Scientist: The target is a YozE SAM-like domain-containing protein from Mesorhizobium, possibly just one domain of it: MSPAYRSAAAWIDQALGHLAEAVEQMPDDRFLSEHQAAHDEPRSASVDMVATVFEREWWRRYPGGRDE

The starting binder is a nanobody: DVQLVESGGGLVQPGGSLRLSCAASGRTFNIIAMGWFRQAPGKEREFVVAIGKFGVTQDAVSLEGRFTISRDNAKNTVYLQINSLRPEDTAVYYCASLVGPSERRFRRPENYDYWGQGTLVTVSS

Modelled complex:
Amino acid sequence: MSPAYRSAAAWIDQALGHLAEAVEQMPDDRFLSEHQAAHDEPRSASVDMVATVFEREWWRRYPGGRDE
Amino acid sequence: DVQLVESGGGLVQPGGSLRLSCAASGRTFNIIAMGWFRQAPGKEREFVVAIGKFGVTQDAVSLEGRFTISRDNAKNTVYLQINSLRPEDTAVYYCASLVGPSERRFRRPENYDYWGQGTLVTVSS
Repeated sequence: MSPAYRSAAAWIDQALGHLAEAVEQMPDDRFLSEHQAAHDEPRSASVDMVATVFEREWWRRYPGGRDE
Repeated sequence: DVQLVESGGGLVQPGGSLRLSCAASGRTFNIIAMGWFRQAPGKEREFVVAIGKFGVTQDAVSLEGRFTISRDNAKNTVYLQINSLRPEDTAVYYCASLVGPSERRFRRPENYDYWGQGTLVTVSS
């Protein structure tokens, strides 16, 4: 495995970690809007990576439900 | 306009394993999650496990990881693998689908839009 390949994989991991942190801090209104929007996007590897981050946060925020 | 059909229930011995299936048909493109619930005699329907459109799973902590959900996207089918069966697992098992919008509580049965007819699992005592 080349050094360049390992560096790119590490960068992607870091970027996804930063995205997860940002998503965790989103206000609920924005989070729910963005989570729903992920279901409207055409599927691709990058869309799936982003949508998975939102789906994990969805499970975290609403495990037993949320009263409004 | 989503139809769900469960299968795979039956009589099993304690310590055994069982795999349930839930085939979805109809307008499935809006499903954001699929879940399994169960209802034992005299009890309320309770959450077992769910899987999101993008493959992230969530299970009930009290079930100690004995229940595993998986999905075959090509067949629009989810599976429930039940291991280390105990008599208290005896129940009718229901498959349910949750369509948008995403603000719904996935553990609450009243938030699921479509339900199967259920499949009975009996664990002999």

Numbering runs sequentially along each chain, with no antibody scheme. Where does the nanobody sit?

Colleague: On a mostly helical surface that includes target H35, H39, E55, W58 and W59, plus the loop at Y62 and P63. CDR1 rests on H39 and the tryptophans, the CDR2 backbone hydrogen-bonds to E55, and CDR3 stretches from H35 to the loop. All structures and outcomes here are model predictions, untested by experiment.

Scientist: What does F29S+P101S do?

Colleague: It is predicted to boost binding and becomes the current lead. In CDR3, P101 only grazes target Q36, whereas serine hydrogen-bonds to H35, Q36 and the L32 backbone. Unlike proline, it offers a hydroxyl and a backbone NH. That plausibly explains the gain, though the CDR1 edit isn't tested separately; position 29 has no lasting contact either way.

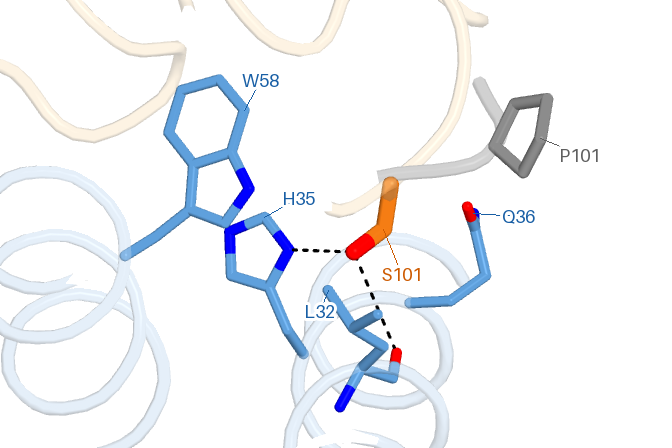
P101S beside target L32, H35 and Q36, with the old side chain gray, the new one orange and target residues blue. These views use one predicted model apiece and draw its polar contacts as dashes; the text goes by what most predictions agree on, which may be fewer bonds.

Scientist: And G52N+L98W?

Colleague: A large predicted loss, with no reliable pose. In the current lead, G52 of CDR2 brushes target E55 and W59, and L98 of CDR3 rests on W58. Both replacements are bigger, so crowding is possible, but that is a guess.

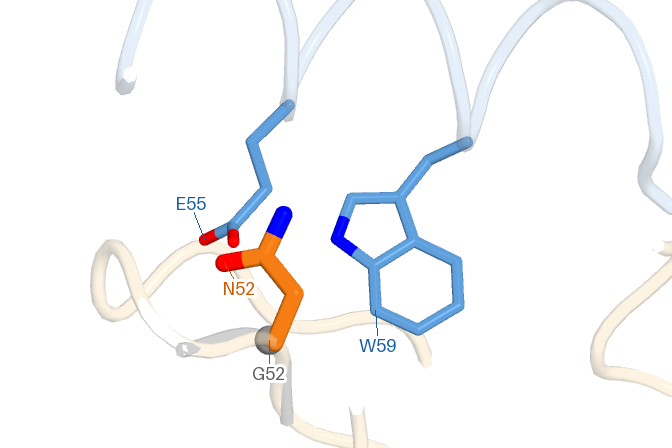
G52N laid onto the earlier pose, near target E55 and W59.

Scientist: How about I32V+R105N+F106Y+R108G?

Colleague: The calculation strongly disfavors it and cannot place the binder confidently. Three of the edits alter existing contacts: binder I32 on target H39 and W58, R105 on G64 and E68, and F106 on W59, Y62 and P63. Binder R108 has no stable partner. No single edit can be blamed.

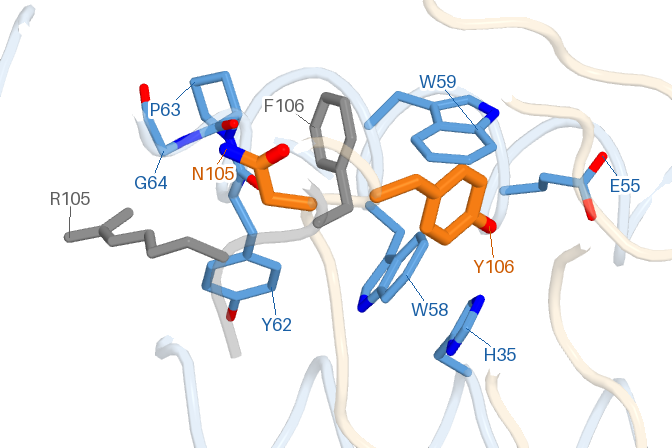
F106Y and R105N laid onto the earlier pose, near target W59, Y62, P63 and G64.

Scientist: What about S101D+F106W?

Colleague: It is expected to hurt badly, and the pose is again uncertain. Aspartate puts a charge where the serine hydroxyl can donate hydrogen bonds, and tryptophan enlarges the ring against target W59, Y62 and P63. Either change, or their combination, could be responsible.

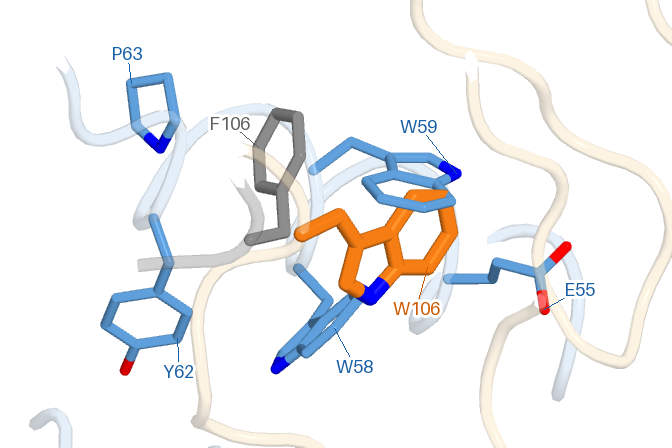
F106W laid onto the earlier pose, near target W59, Y62 and P63.

Scientist: And I51L+R104Y?

Colleague: Binding is predicted to diminish sharply, with no dependable pose. In the current lead, binder I51 only skims target W59, and R104 skims Y62. Such light contacts don't explain the result; the edits might disturb the shapes of CDR2 and CDR3.

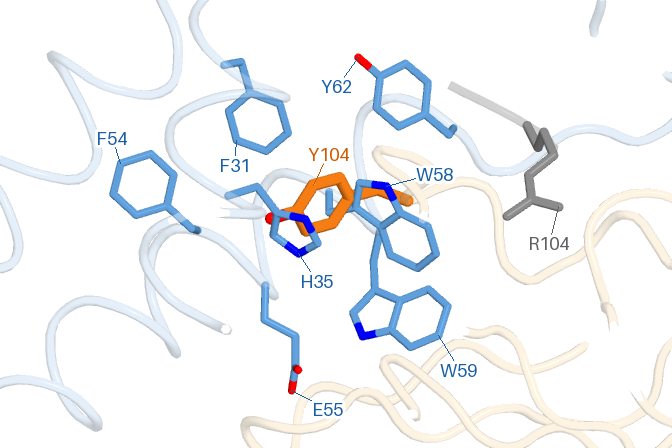
R104Y laid onto the earlier pose, near target W58, W59 and Y62.

Scientist: What happens with E103S+R105P?

Colleague: A predicted gain, and this variant becomes the current lead. Binder E103 lies near target D28, another negative charge. Serine removes that pairing while still touching Y62. Proline keeps arginine's contact with target G64 but loses E68, and binder S101 loses its bond to L32. Less repulsion and a stiffer CDR3 may both contribute.

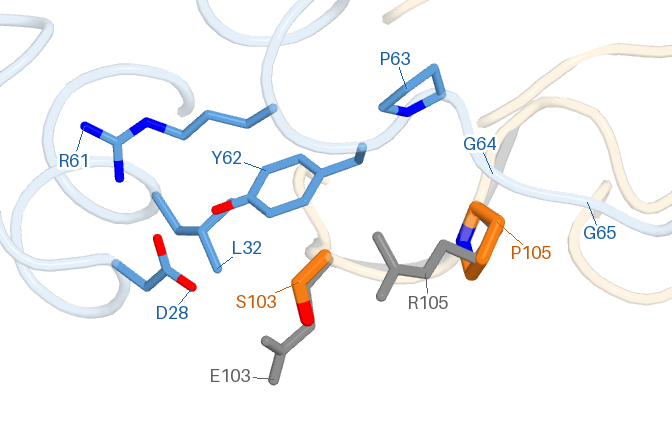
E103S and R105P near target D28, Y62 and G64.

Scientist: How does N30S+F54Y fare?

Colleague: It is disfavored by the calculation. In CDR2, tyrosine keeps phenylalanine's packing on target H39, R43, D48, A51 and E55, and adds a hydrogen bond to the A38 backbone. Binder position 30 goes from no regular contact to grazing H39. Those contacts leave the loss unexplained.

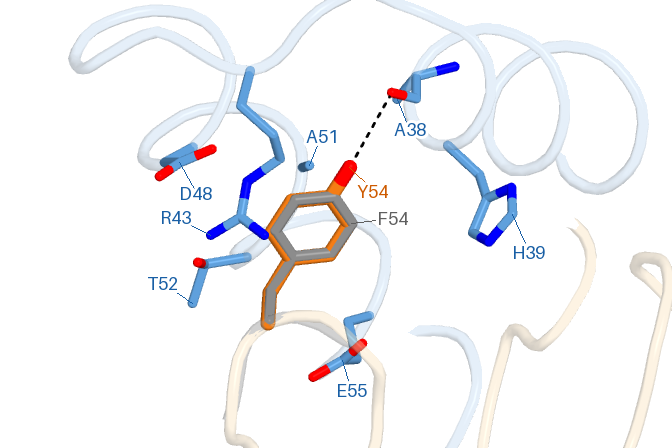
F54Y among target A38, H39, R43, D48, A51 and E55.

Scientist: And K53A+F106W?

Colleague: It is expected to hurt greatly, and no trustworthy pose emerges. Alanine removes a CDR2 lysine that packs on target H39 and hydrogen-bonds to its backbone, while tryptophan adds bulk beside W59 and Y62. Without a pose, the cause stays open.

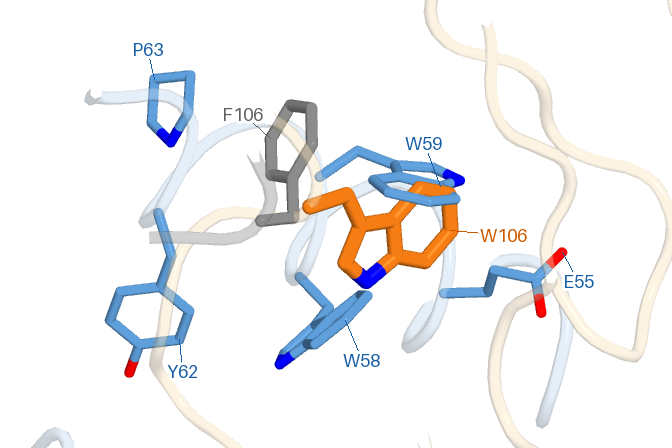
F106W laid onto the earlier pose, beside target W58, W59 and Y62.

Scientist: What about Q58K+F106L?

Colleague: That is a predicted loss. Binder K58 keeps glutamine's contact with target W59 and also reaches P63. L106 touches W58 and W59, but gives up phenylalanine's packing on Y62 and P63 and its backbone bond with Y62. Leucine may be too small to span that patch, although the lysine could also matter.

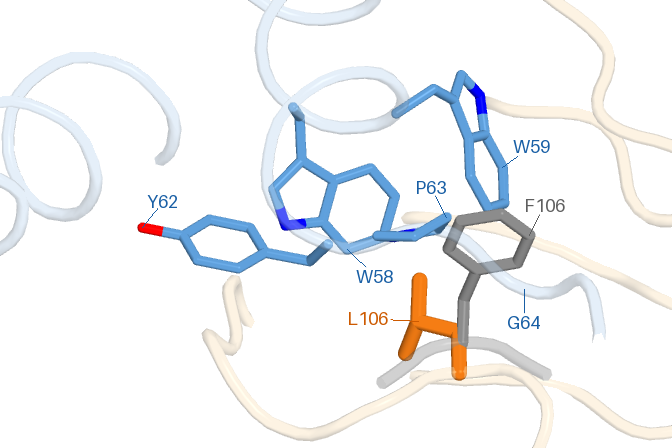
F106L near target W58, W59, Y62 and P63.

Scientist: What does K53A+F54Y+Q58A+F106W give?

Colleague: It is favored by the calculation and becomes the current lead. Binder W106 packs on target W58 as well as W59, Y62 and P63, and adds hydrogen bonds to the W59 and Y62 backbones. Its larger ring and NH suit such a site. Binder Y54 bonds to the H39 backbone, as the lysine did. Binder A53 retains the backbone bond to E55, and A58 still touches W59.

Scientist: How does that square with K53A+F106W alone?

Colleague: Adding F54Y+Q58A reverses the prediction, so these edits depend on their context. Perhaps tyrosine replaces the lysine's bond, or the smaller alanine at binder position 58 leaves room for W106.

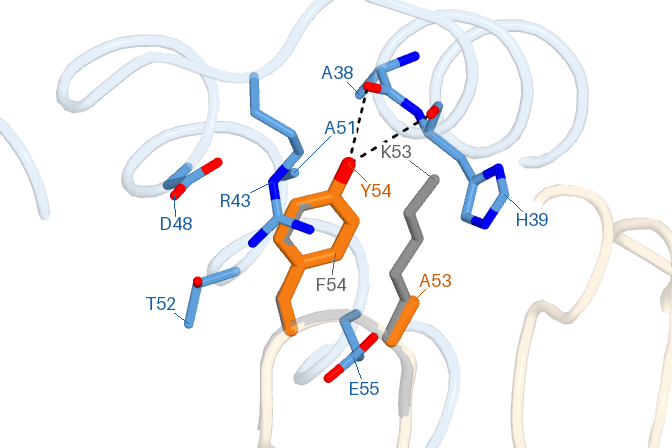
F54Y and K53A near target H39, R43, D48 and E55.

Scientist: And A33V+S102R?

Colleague: It is predicted to diminish binding greatly, though the contacts don't show why. Valine at binder position 33 touches target W58 and W59, as alanine does, and binder position 102 keeps its backbone bond to W58. The larger side chains may fit poorly so close to the tryptophans.

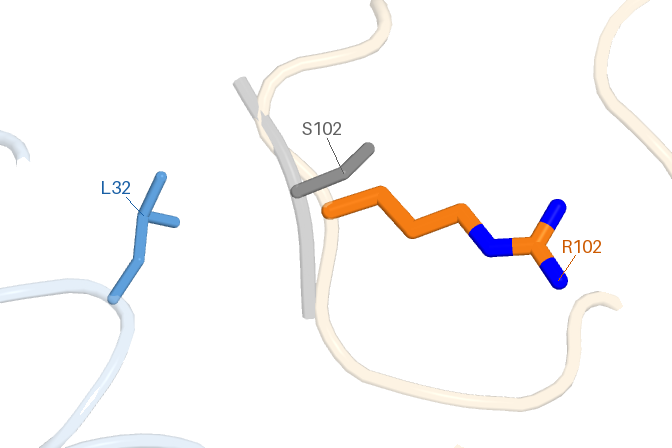
S102R with target L32.

Scientist: How about L98I+Y112W?

Colleague: This is expected to help, and it takes over as the current lead. Binder I98 rests on target W58 just as leucine does, position 112 in CDR3 has no persistent target contact, and S101 stops packing on Q36. The contacts offer no clear reason; better support for CDR3 is one possibility.

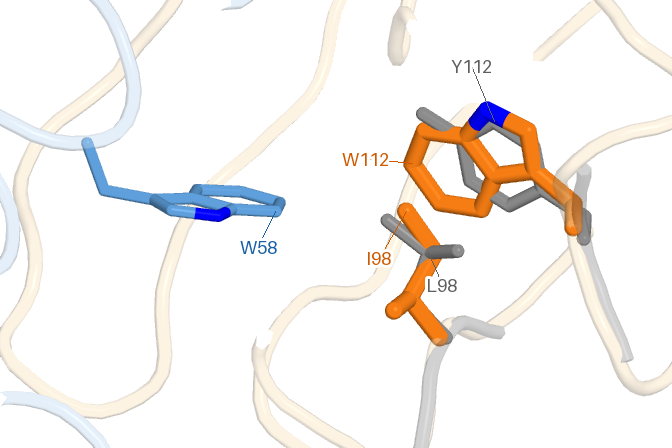
L98I and Y112W, with target W58.

Scientist: What does N30Y+S101F do?

Colleague: The calculation disfavors it. Binder F101 packs on target H35, Q36 and H39, but loses serine's hydrogen bonds to H35 and Q36. Binder position 30 no longer grazes H39, I31 loses its backbone bond to H39, and W106 loses contact with W58. Along with the proline and aspartate variants, this suggests position 101 prefers a small, neutral, polar residue.

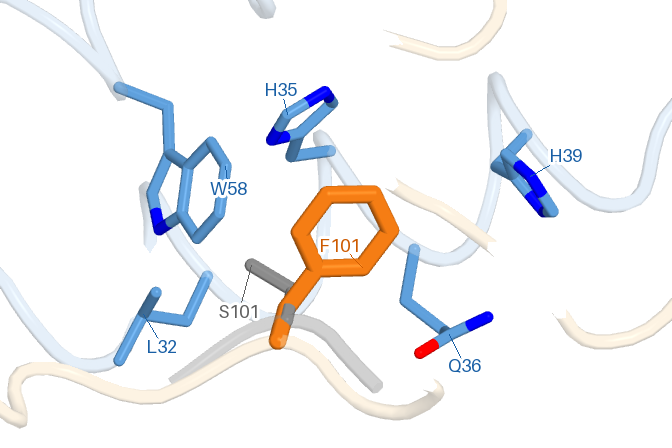
S101F beside target H35, Q36 and H39.

Scientist: And N30D+I32P?

Colleague: A large predicted loss. Binder D30 brushes target H39 as asparagine does. P32 keeps isoleucine's contact with H39, but both it and binder W106 lose target W58. A new salt bridge from binder E44 to target R66 doesn't compensate. Proline may distort CDR1 and leave W58 poorly covered, though the added charge could contribute.

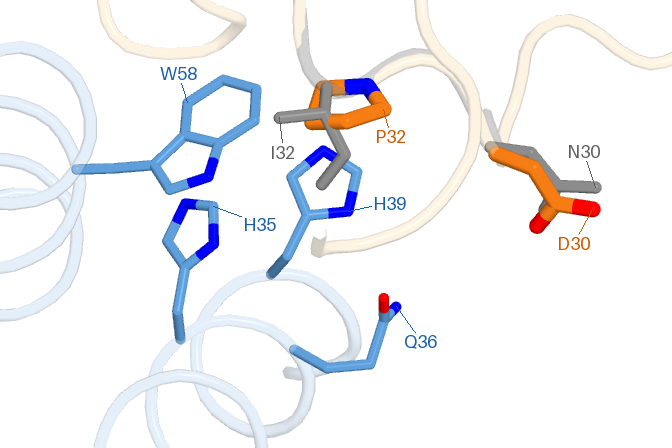
I32P and N30D near target H39 and W58.

Scientist: What about Y54F+R108N?

Colleague: Predicted binding is essentially unchanged, so the current lead stays. Binder F54 keeps the packing and the backbone bond to target E55, but loses the bond to H39. Position 108 loses only a faint touch on G64. The tyrosine hydroxyl appears dispensable here, which weakens the idea that it is needed to replace the lysine's bond.

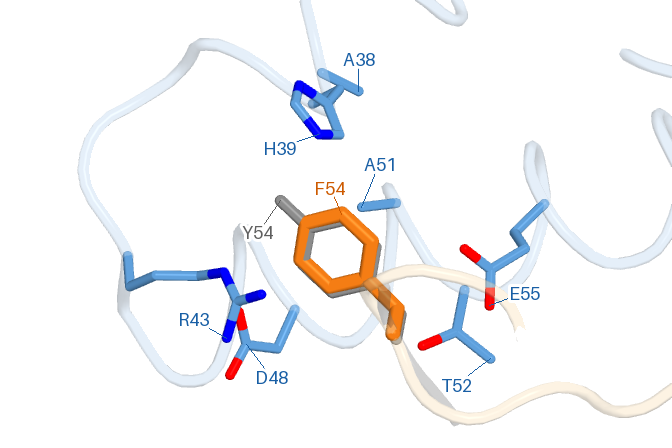
Y54F among target H39, R43, D48, A51 and E55.

Scientist: And Y54F+W106L?

Colleague: That is expected to hurt. Y54F again removes the bond to target H39, but its showing in the previous variant points to W106L as the likelier cause. Leucine still touches target W58, W59 and Y62 and keeps the backbone-to-backbone bond with Y62, yet loses P63 and tryptophan's additional hydrogen bonds.

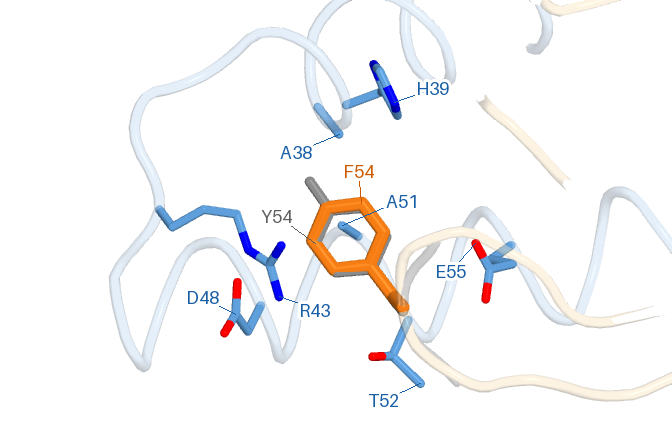
Y54F beside target H39, R43 and E55.

Scientist: How does Y54L+G100Y fare?

Colleague: The calculation finds little difference, and the current lead stands. Binder L54 loses target H39 and R43, keeps D48, A51 and E55, and picks up T52. In CDR3, tyrosine only grazes Q36, as glycine does. Position 54 seems not to require a ring, unless the two edits offset each other.

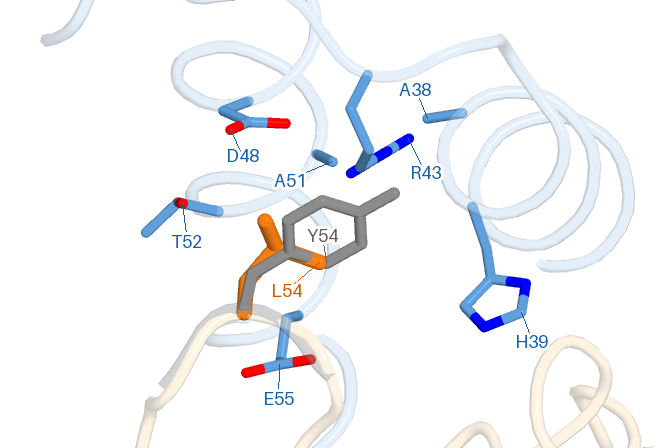
Y54L near target D48, A51, T52 and E55.

Scientist: Which design comes out best overall?

Colleague: The one carrying F29S+K53A+F54Y+Q58A+L98I+P101S+E103S+R105P+F106W+Y112W. It is predicted to bind far better than the start, with a confidently modelled interface: DVQLVESGGGLVQPGGSLRLSCAASGRTSNIIAMGWFRQAPGKEREFVVAIGAYGVTADAVSLEGRFTISRDNAKNTVYLQINSLRPEDTAVYYCASIVGSSSRPWRRPENWDYWGQGTLVTVSS

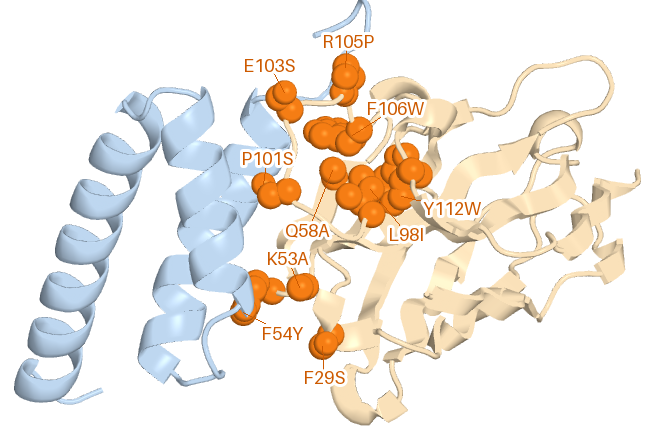
The final complex, with the target pale blue, the binder pale orange and side chains that differ from the start as orange spheres.

Scientist: So what does this target want from a binder?

Colleague: The predictions favor hydrophobic cover for target W58 and W59, supplied by binder I32, A33, A50, V56, I98 and W106. Tryptophan at 106 also reaches Y62 and P63, but is favored only in designs with alanine at binder positions 53 and 58. The backbone of binder residues 53 to 56 holds target E55, with a sizeable, largely hydrophobic side chain at 54. Serine at binder 101 suits target H35 and Q36, and a neutral residue at 103 avoids repulsion from D28.

The predictions argue against leucine at binder 106, proline at 32, charge or bulk at 101, and enlarging 33 and 102, or 52 and 98, together. Since every variant combines edits, these preferences for individual positions remain inferences.